# Designing a minibinder for a plant phosphatidylethanolamine-binding protein

The target is a phosphatidylethanolamine-binding protein from Magnoliopsida.

Target sequence: MAQESLRLVSHQIASQDGRLPRQYSAEGQGAKKDISPPLEWYGVPEGTKSLALVVQDVDAPDPDRPVVPWTHWVVANIPPDTKGLPEGFSGGGAGAGREFGGLQEGVNDWKQPGWRGPVPPSRGHRIQFRLYALDDEVHLGNKVTADKLMDAIEGHVLGQAELTAVYEG

Starting binder: MKTEREEEKEYLRYVIRYLADMFAYADEGREEIEKRLEEALKEAEKYMDEEEYKKLYKKYKKELKKAKKKLEEQ

This is the structural model for those sequences.
């Protein structure tokens, strides 16, 4: 029997050839703006006790001369038997609390909880969604940052996956 | 369709806005961020008339001053 590795996908991003749809940006599309993208994942390793998600613009402020990765979303303690996060999950979207147990949204680099979308215009910034399958839960208190999460999971990662969306405005 | 000059001006406005946000909220690297913001403001002067540039420069110098004052109060 073949075992599949951890995979992270978003059909909304894939349908746009890897570009981040505008409803997930701060500008928005029609009635939707600044909502978190839908994510699905597969191949969660045996022994996983929680998943964690970190989303960063790795090209901030400019892909030709980046300064520091800029965090758009941090999610910790995702239950290992979940299949993904629905569109608009951040900030109490549909299904919050029923299958998501002790899931915790950390703070983005604007020091706000949850997802915050990129701001147009842009010259093709890589927005990296990184998913980690962990052999333990994390206990980091309030206001978990990307740095605190990454430090805490060192040595606990059973699998990881990356999805890159390009934001062009 | 926008000219190459107009596209560069629009992009510089975006980069300047992003650098200002980064300066206001970053935990580290503020000195480099401020340097990059000053460089971007100087570059933007090449693409704007005097009145347009004066407004832009004044806006962001005021925002930097406000952000620095808030940091000192912590």
């Amino acid at each position: 029997m073949a075992q599949e590795s951890l995979r992270l996908v978003s059909h909304q991003i894939a349908s746009q050839d890897g570009r981040l749809p505008r409803q997930y940006s701060a500008e928005g599309q029609g009635a939707k703006k600044d909502i978190s993208p839908p994510l699905e994942w597969y191949g969660v390793p045996e022994g996983t006790k929680s998943l964690a998600l970190v989303v960063q613009d790795v090209d901030a402020p400019d892909p030709d001369r980046p300064v520091v990765p800029w965090t758009h979303w941090v999610v910790a303690n995702i239950p290992p038997d979940t299949k993904g996060l629905p569109e608009g999950f951040s900030g109490g979207g549909a299904g919050a609390g029923r299958e998501f147990g002790g899931l915790q949204e950390g703070v983005n680099d604007w020091k706000q909880p949850g997802w915050r979308g990129p701001v147009p215009p842009s010259r093709g910034h890589r927005i990296q969604f990184r998913l980690y399958a962990l052999d333990d839960e994390v206990h980091l208190g309030n206001k978990v940052t990307a740095d605190k999460l990454m430090d805490a999971i060192e040595g606990h990662v059973l699998g990881q996956a990356e999805l890159t969306a390009v934001y062009e405005g | 369709m926008k000219t190459e000059r107009e596209e560069e001006k629009e992009y510089l406005r975006y980069v300047i806005r992003y650098l200002a946000d980064m300066f206001a909220y970053a935990d580290e690297g503020r000195e480099e961020i401020e340097k990059r913001l000053e460089e971007a403001l100087k570059e933007a002067e090449k693409y704007m008339d005097e009145e347009e540039y004066k407004k832009l420069y004044k806006k962001y110098k005021k925002e930097l001053k406000k952000a620095k004052k808030k940091l000192e109060e912590q």

Nothing here was measured at the bench: all structures and effects on binding are computed predictions.

## The first helix and its neighbors

The first variant, Y11L/I33K, is predicted to reduce affinity sharply relative to the starting design, our initial reference. Binder Y11 rests against target D62 and R123, while binder I33 grazes target V67. The variant has no reliable pose, so either the lost ring or the new charge could be responsible.

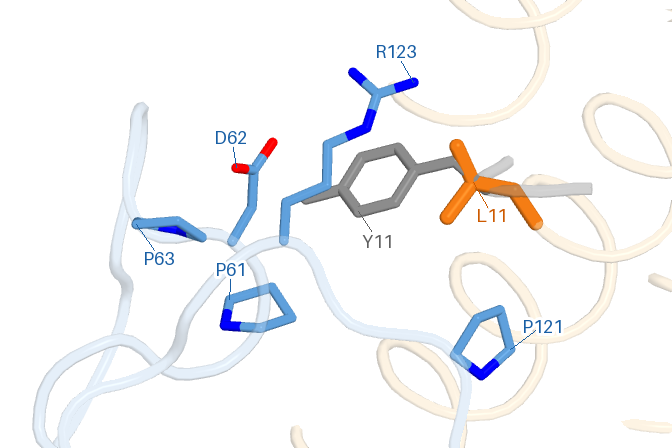
Y11L overlaid on the reference pose near target D62 and R123, with the old side chain gray, the new one orange and target residues blue. These views use one predicted model apiece and draw its polar contacts as dashes; the text goes by what most predictions agree on, which may be fewer bonds.

Predicted binding for E8K/A26P is badly impaired, and no convincing pose emerges. In the reference, binder E8 forms a salt bridge with target R123, and binder A26 sits against target W70. Lysine may repel the arginine, and proline may distort the loop between the binder's helices.

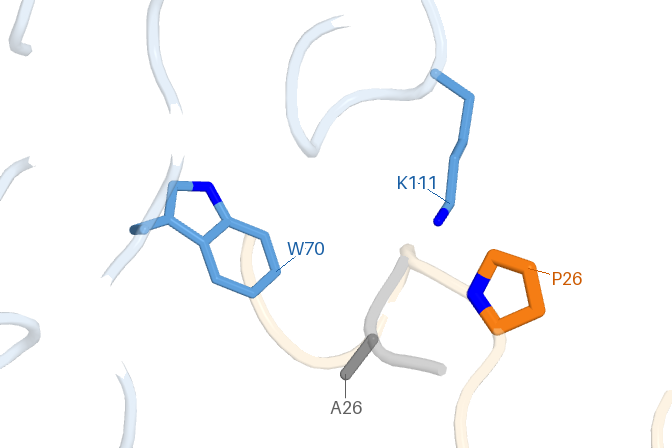
A26P overlaid on the reference pose near target W70 and K111.

Built from the same reference, Y18E/R36Q is modelled as neither stronger nor weaker, and is not kept. Binder position 18 loses its hydrogen bond to target D57 and nearly all its packing, while position 36 loses a hydrogen bond to target R65's backbone. Relief of the repulsion between those arginines may compensate, as may a new hydrogen bond from binder D21 to target W110.

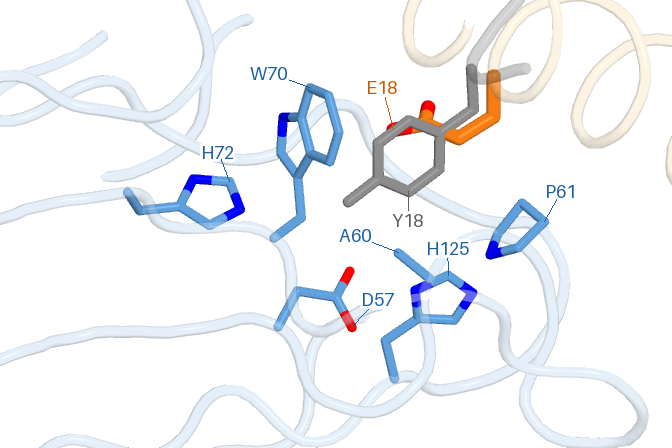
Y18E among target D57, A60, P61, W70 and H125.

In the modelled complex, E8I/D21K binds far less favorably than the reference and cannot be placed reliably. Isoleucine cannot form the salt bridge to target R123, and lysine would bring positive charge near target R116. Either could hurt.

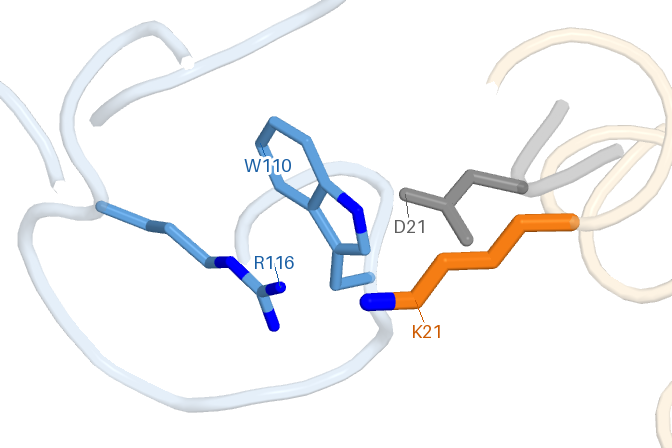
D21K overlaid on the reference pose near target W110 and R116.

## Around the target's P61 and W70

L19A/R36F is predicted to enhance affinity and becomes the reference. Binder A19 still touches target P61, as leucine did. On the second helix, F36 keeps arginine's packing against target R65 and V67 and adds P61 and D62, while binder I33 gains target V68. Broader coverage of this target loop may help, but so may the smaller residue at 19.

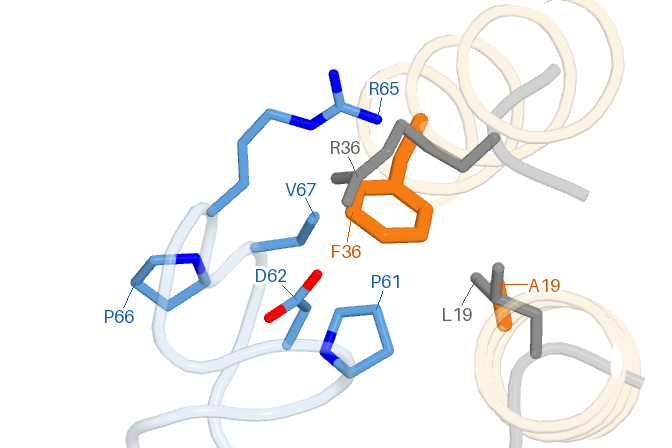
R36F and L19A beside target P61, D62, R65 and V67.

Binding-wise, Y18W is predicted to be impaired. Tryptophan keeps tyrosine's contacts with target A60, P61 and W70 and reaches W110, but gives up H125 and the hydrogen bond to D57. The larger ring apparently does not repay those losses.

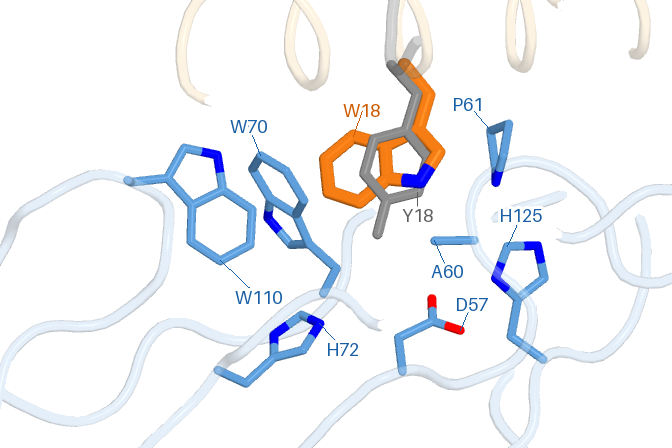
Y18W among target D57, W70, W110 and H125.

Made from the reference, M22W/E28V is expected to be a much weaker binder, with no dependable pose. Binder M22 nestles against target A60, P61 and W70, where tryptophan may be too bulky. Removing binder E28's charge near target D147 looks helpful on paper, but its effect cannot be separated.

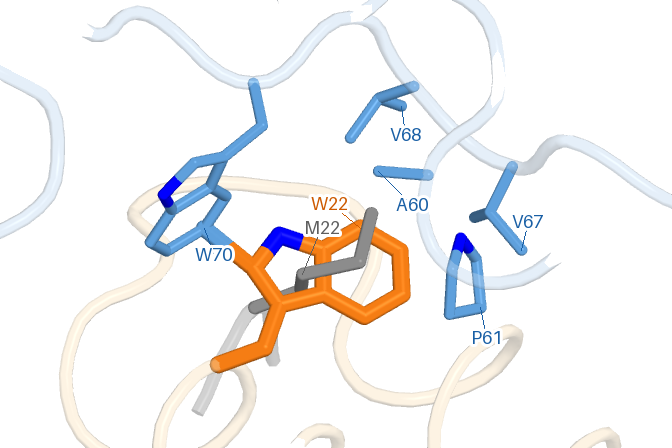
M22W beside target A60, P61 and W70.

In the computed complex, D27E/I33V binds about as favorably as the reference, which stays. Either acid at binder position 27 pairs with target K111 while lying near D147, and position 33 trades target V68 for V67. The chemistry changes little.

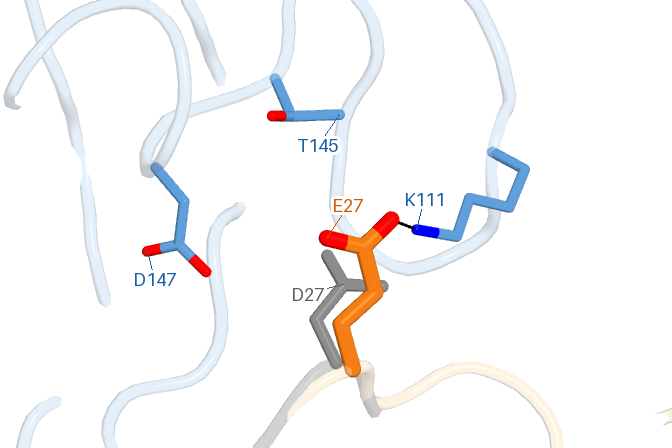
D27E near target K111 and D147.

E7Q/F36R is predicted to be affinity-neutral and is set aside. Binder position 7 only brushes target R123 either way. The restored R36 lies near the positive charge of target R65, but hydrogen-bonds to its backbone and forms a salt bridge with target D62. Arginine seems comparable to phenylalanine here, suggesting that L19A contributed to the earlier gain.

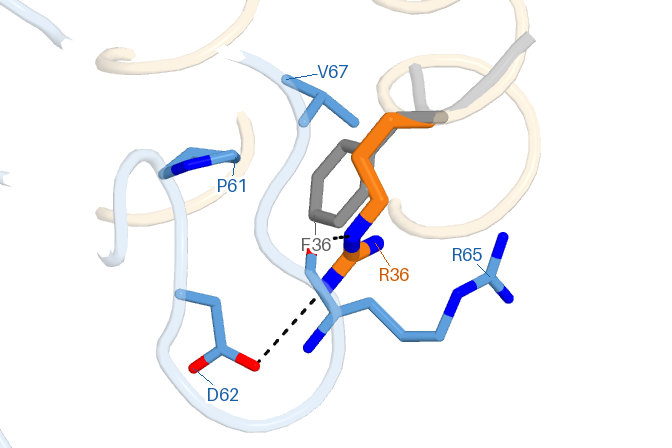
F36R beside target P61, D62, R65 and V67.

## From the target's W110 to its D62

Predicted binding improves with D21E, which joins the reference. Binder D21 only skimmed target W70. Glutamate, one carbon longer, lies against target W110, hydrogen-bonds to it and forms a salt bridge with target R116. The extra reach probably explains the gain.

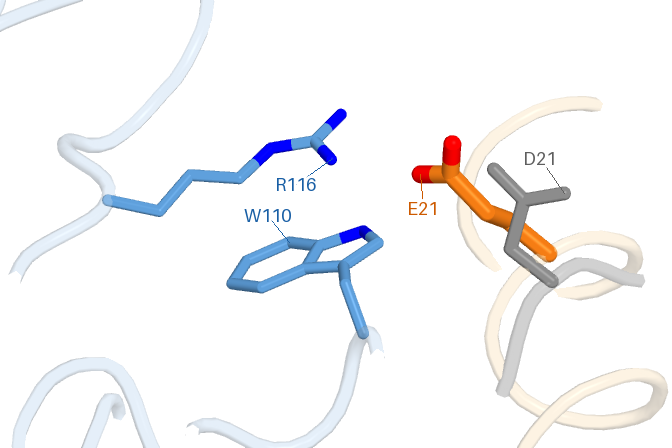
D21E beside target W110 and R116.

Built on this new reference, Y11L/A26Y is modelled as far weaker and finds no trustworthy pose. Leucine cannot supply binder Y11's hydrogen bond to target D62, and tyrosine at 26 may crowd target W70. Both variants containing Y11L fare poorly, though neither isolates it.

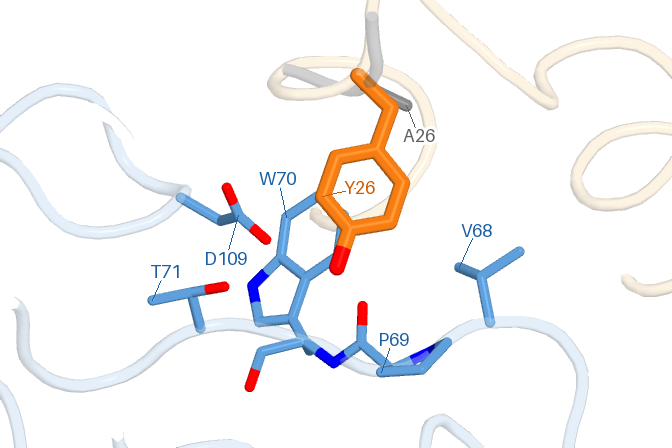
A26Y overlaid on the reference pose near target V68, W70 and D109.

In the model, F36Y/E38V binds more favorably than the reference and replaces it. Binder Y36 preserves the ring's contacts with target P61, D62, R65 and V67 and adds a hydrogen bond to D62. Binder Y11 also gains one to target H125. The new hydroxyl is a plausible cause, although position 38, with no steady target contact before or after, could act indirectly.

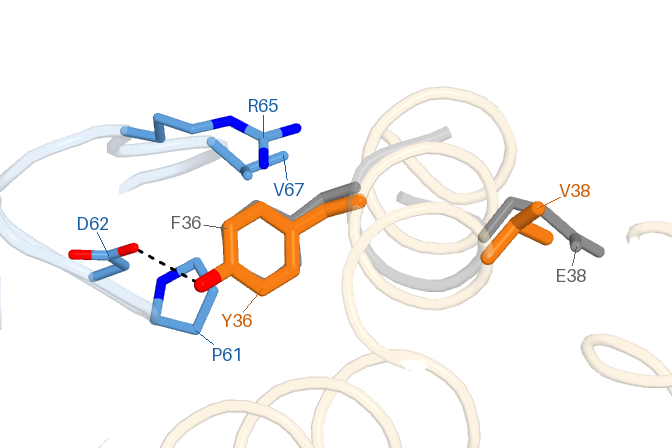
F36Y and E38V, shown with target P61, D62, R65 and V67.

M22I/E32L is predicted to reduce affinity greatly. Binder position 22 still meets target A60, P61 and W70, and 32 still hardly reaches V67, so these contacts do not explain the drop. Elsewhere, binder Y11 loses its bond to target H125 and binder A26 leaves target W70, perhaps reflecting a shifted fit.

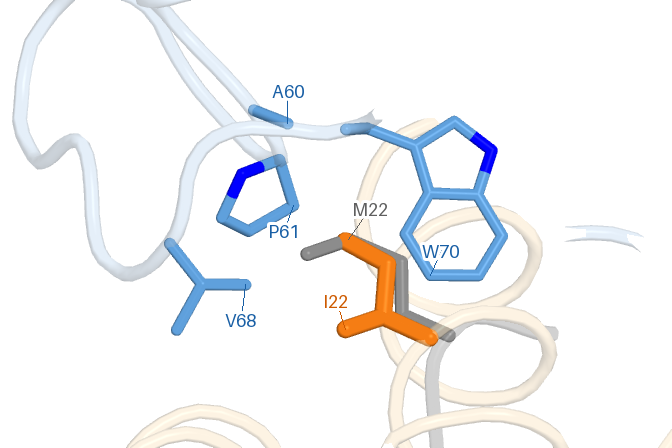
M22I among target A60, P61, V68 and W70.

Computed binding for E21D/Y36Q is severely impaired. Binder D21 retains the interactions with target W110 and R116 in this model. Binder Q36 touches target R65 and bonds to its backbone, but loses tyrosine's hold on P61, D62 and V67.

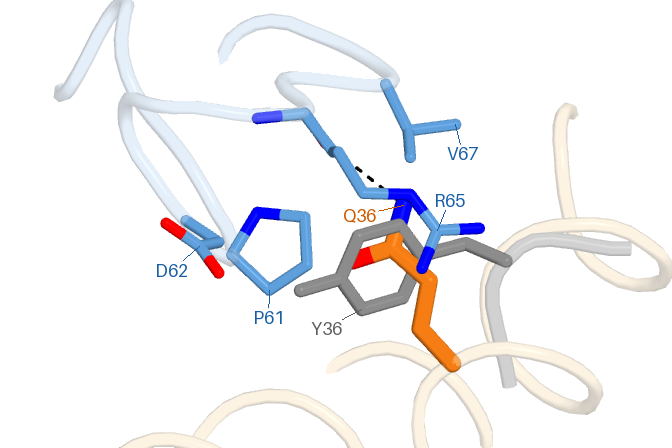
Y36Q, from the double variant, near target P61, D62, R65 and V67.

Introduced alone into the reference, E21D gives a weaker predicted binder. Aspartate keeps the hydrogen bond to target W110, but this time loses the packing against it and the salt bridge to target R116. The shorter acid seems to reach these partners less dependably.

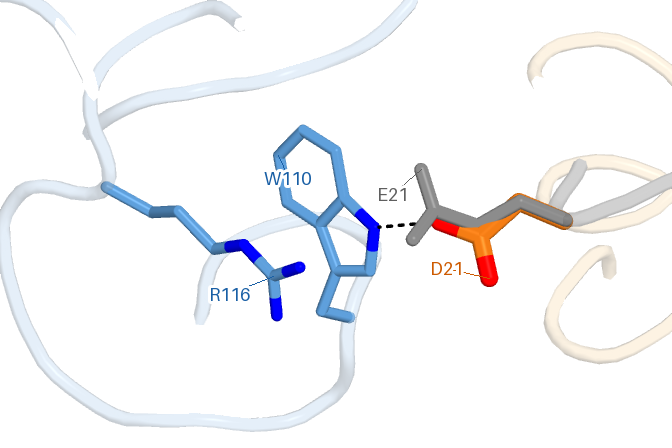
E21D beside target W110 and R116.

In the modelled complex, Y36Q alone binds less favorably than the reference. Glutamine again holds only target R65, giving up the ring's broad packing and the hydrogen bond to target D62. Each single mutation costs less than E21D/Y36Q, suggesting that both contribute to that larger loss.

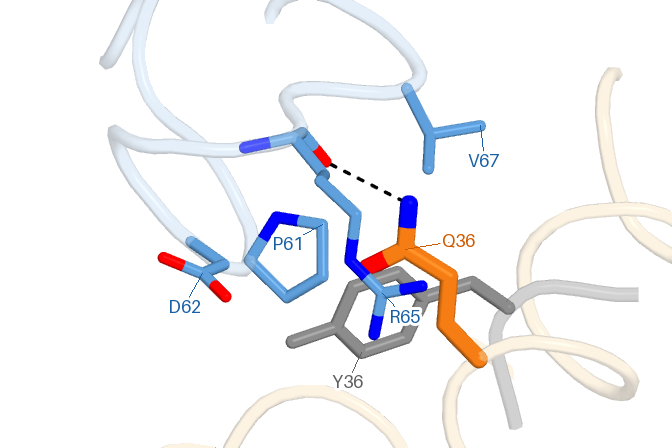
Y36Q beside target P61, D62, R65 and V67.

## The binder's loop and second helix

A26V/E32F is predicted to lower affinity steeply. Binder V26 still touches target W70, and F32, like the glutamate before it, scarcely meets target V67. Binder Y11 and I33 lose their respective links to target H125 and V68. Added bulk may nudge the binder out of place, but the contacts leave the cause unclear.

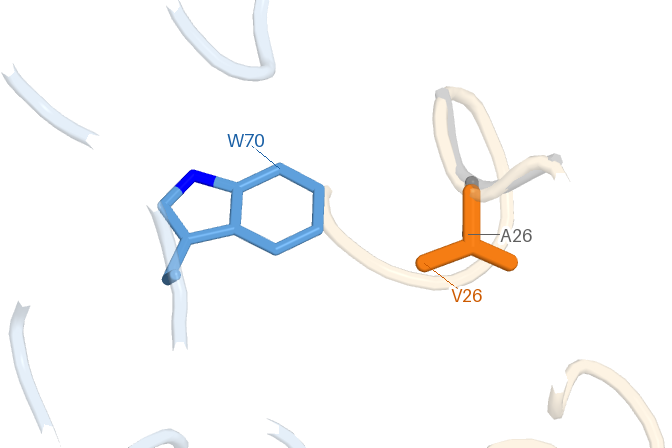
A26V beside target W70.

As for Y36H, predicted binding is impaired. Histidine covers the same target residues as tyrosine, but hydrogen-bonds to R65 instead of D62. Binder Y11 and Y14 also lose hydrogen bonds to target H125 and V119, respectively, so the smaller ring may support the wider interface less well.

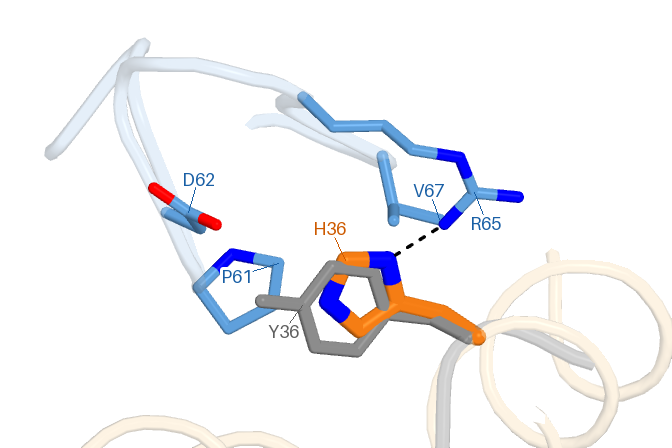
Y36H beside target P61, D62, R65 and V67.

## What this target wants from a binder

The best design carries L19A/D21E/R36Y/E38V and is predicted to bind far better than the start, with a confidently modelled interface.

Final binder: MKTEREEEKEYLRYVIRYAAEMFAYADEGREEIEKYLVEALKEAEKYMDEEEYKKLYKKYKKELKKAKKKLEEQ

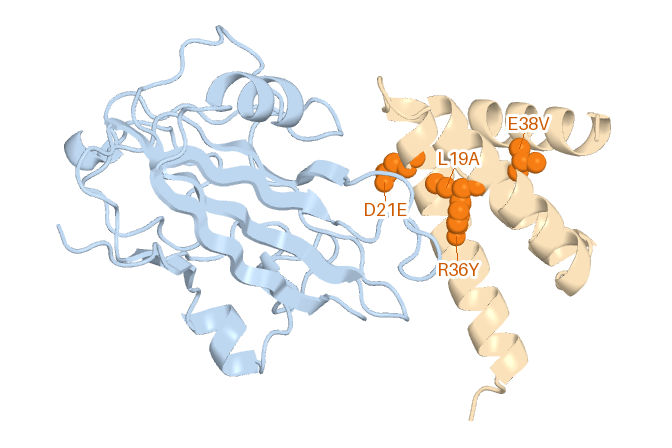
The final complex, with the target pale blue, the binder pale orange and side chains that differ from the start as orange spheres.

The predictions favor a tyrosine-rich first helix. Binder Y11 meets target D62, R123 and H125, and binder Y14 covers target V119 to P121. Binder Y18, M22 and Y25 spread across target A60, P61, W70 and W110. At 18, tyrosine does better than tryptophan, although glutamate is tolerated alongside R36Q.

They also favor acids facing the target's positive residues: binder E8, E21, D27 and E39 pair with target R123, R116, K111 and R65, respectively. The clearest evidence is at 21, where glutamate beats aspartate in both directions. At binder position 36, tyrosine combines broad packing with a hydrogen bond to target D62 and outperforms glutamine and histidine.

Finally, the predictions favor keeping alanine at binder positions 19 and 26 and methionine at 22. They argue against removing E8 or Y11, putting lysine at 21 or 33, or placing large hydrophobic residues at 32. These last preferences and cautions are less certain, because each rests on paired mutations.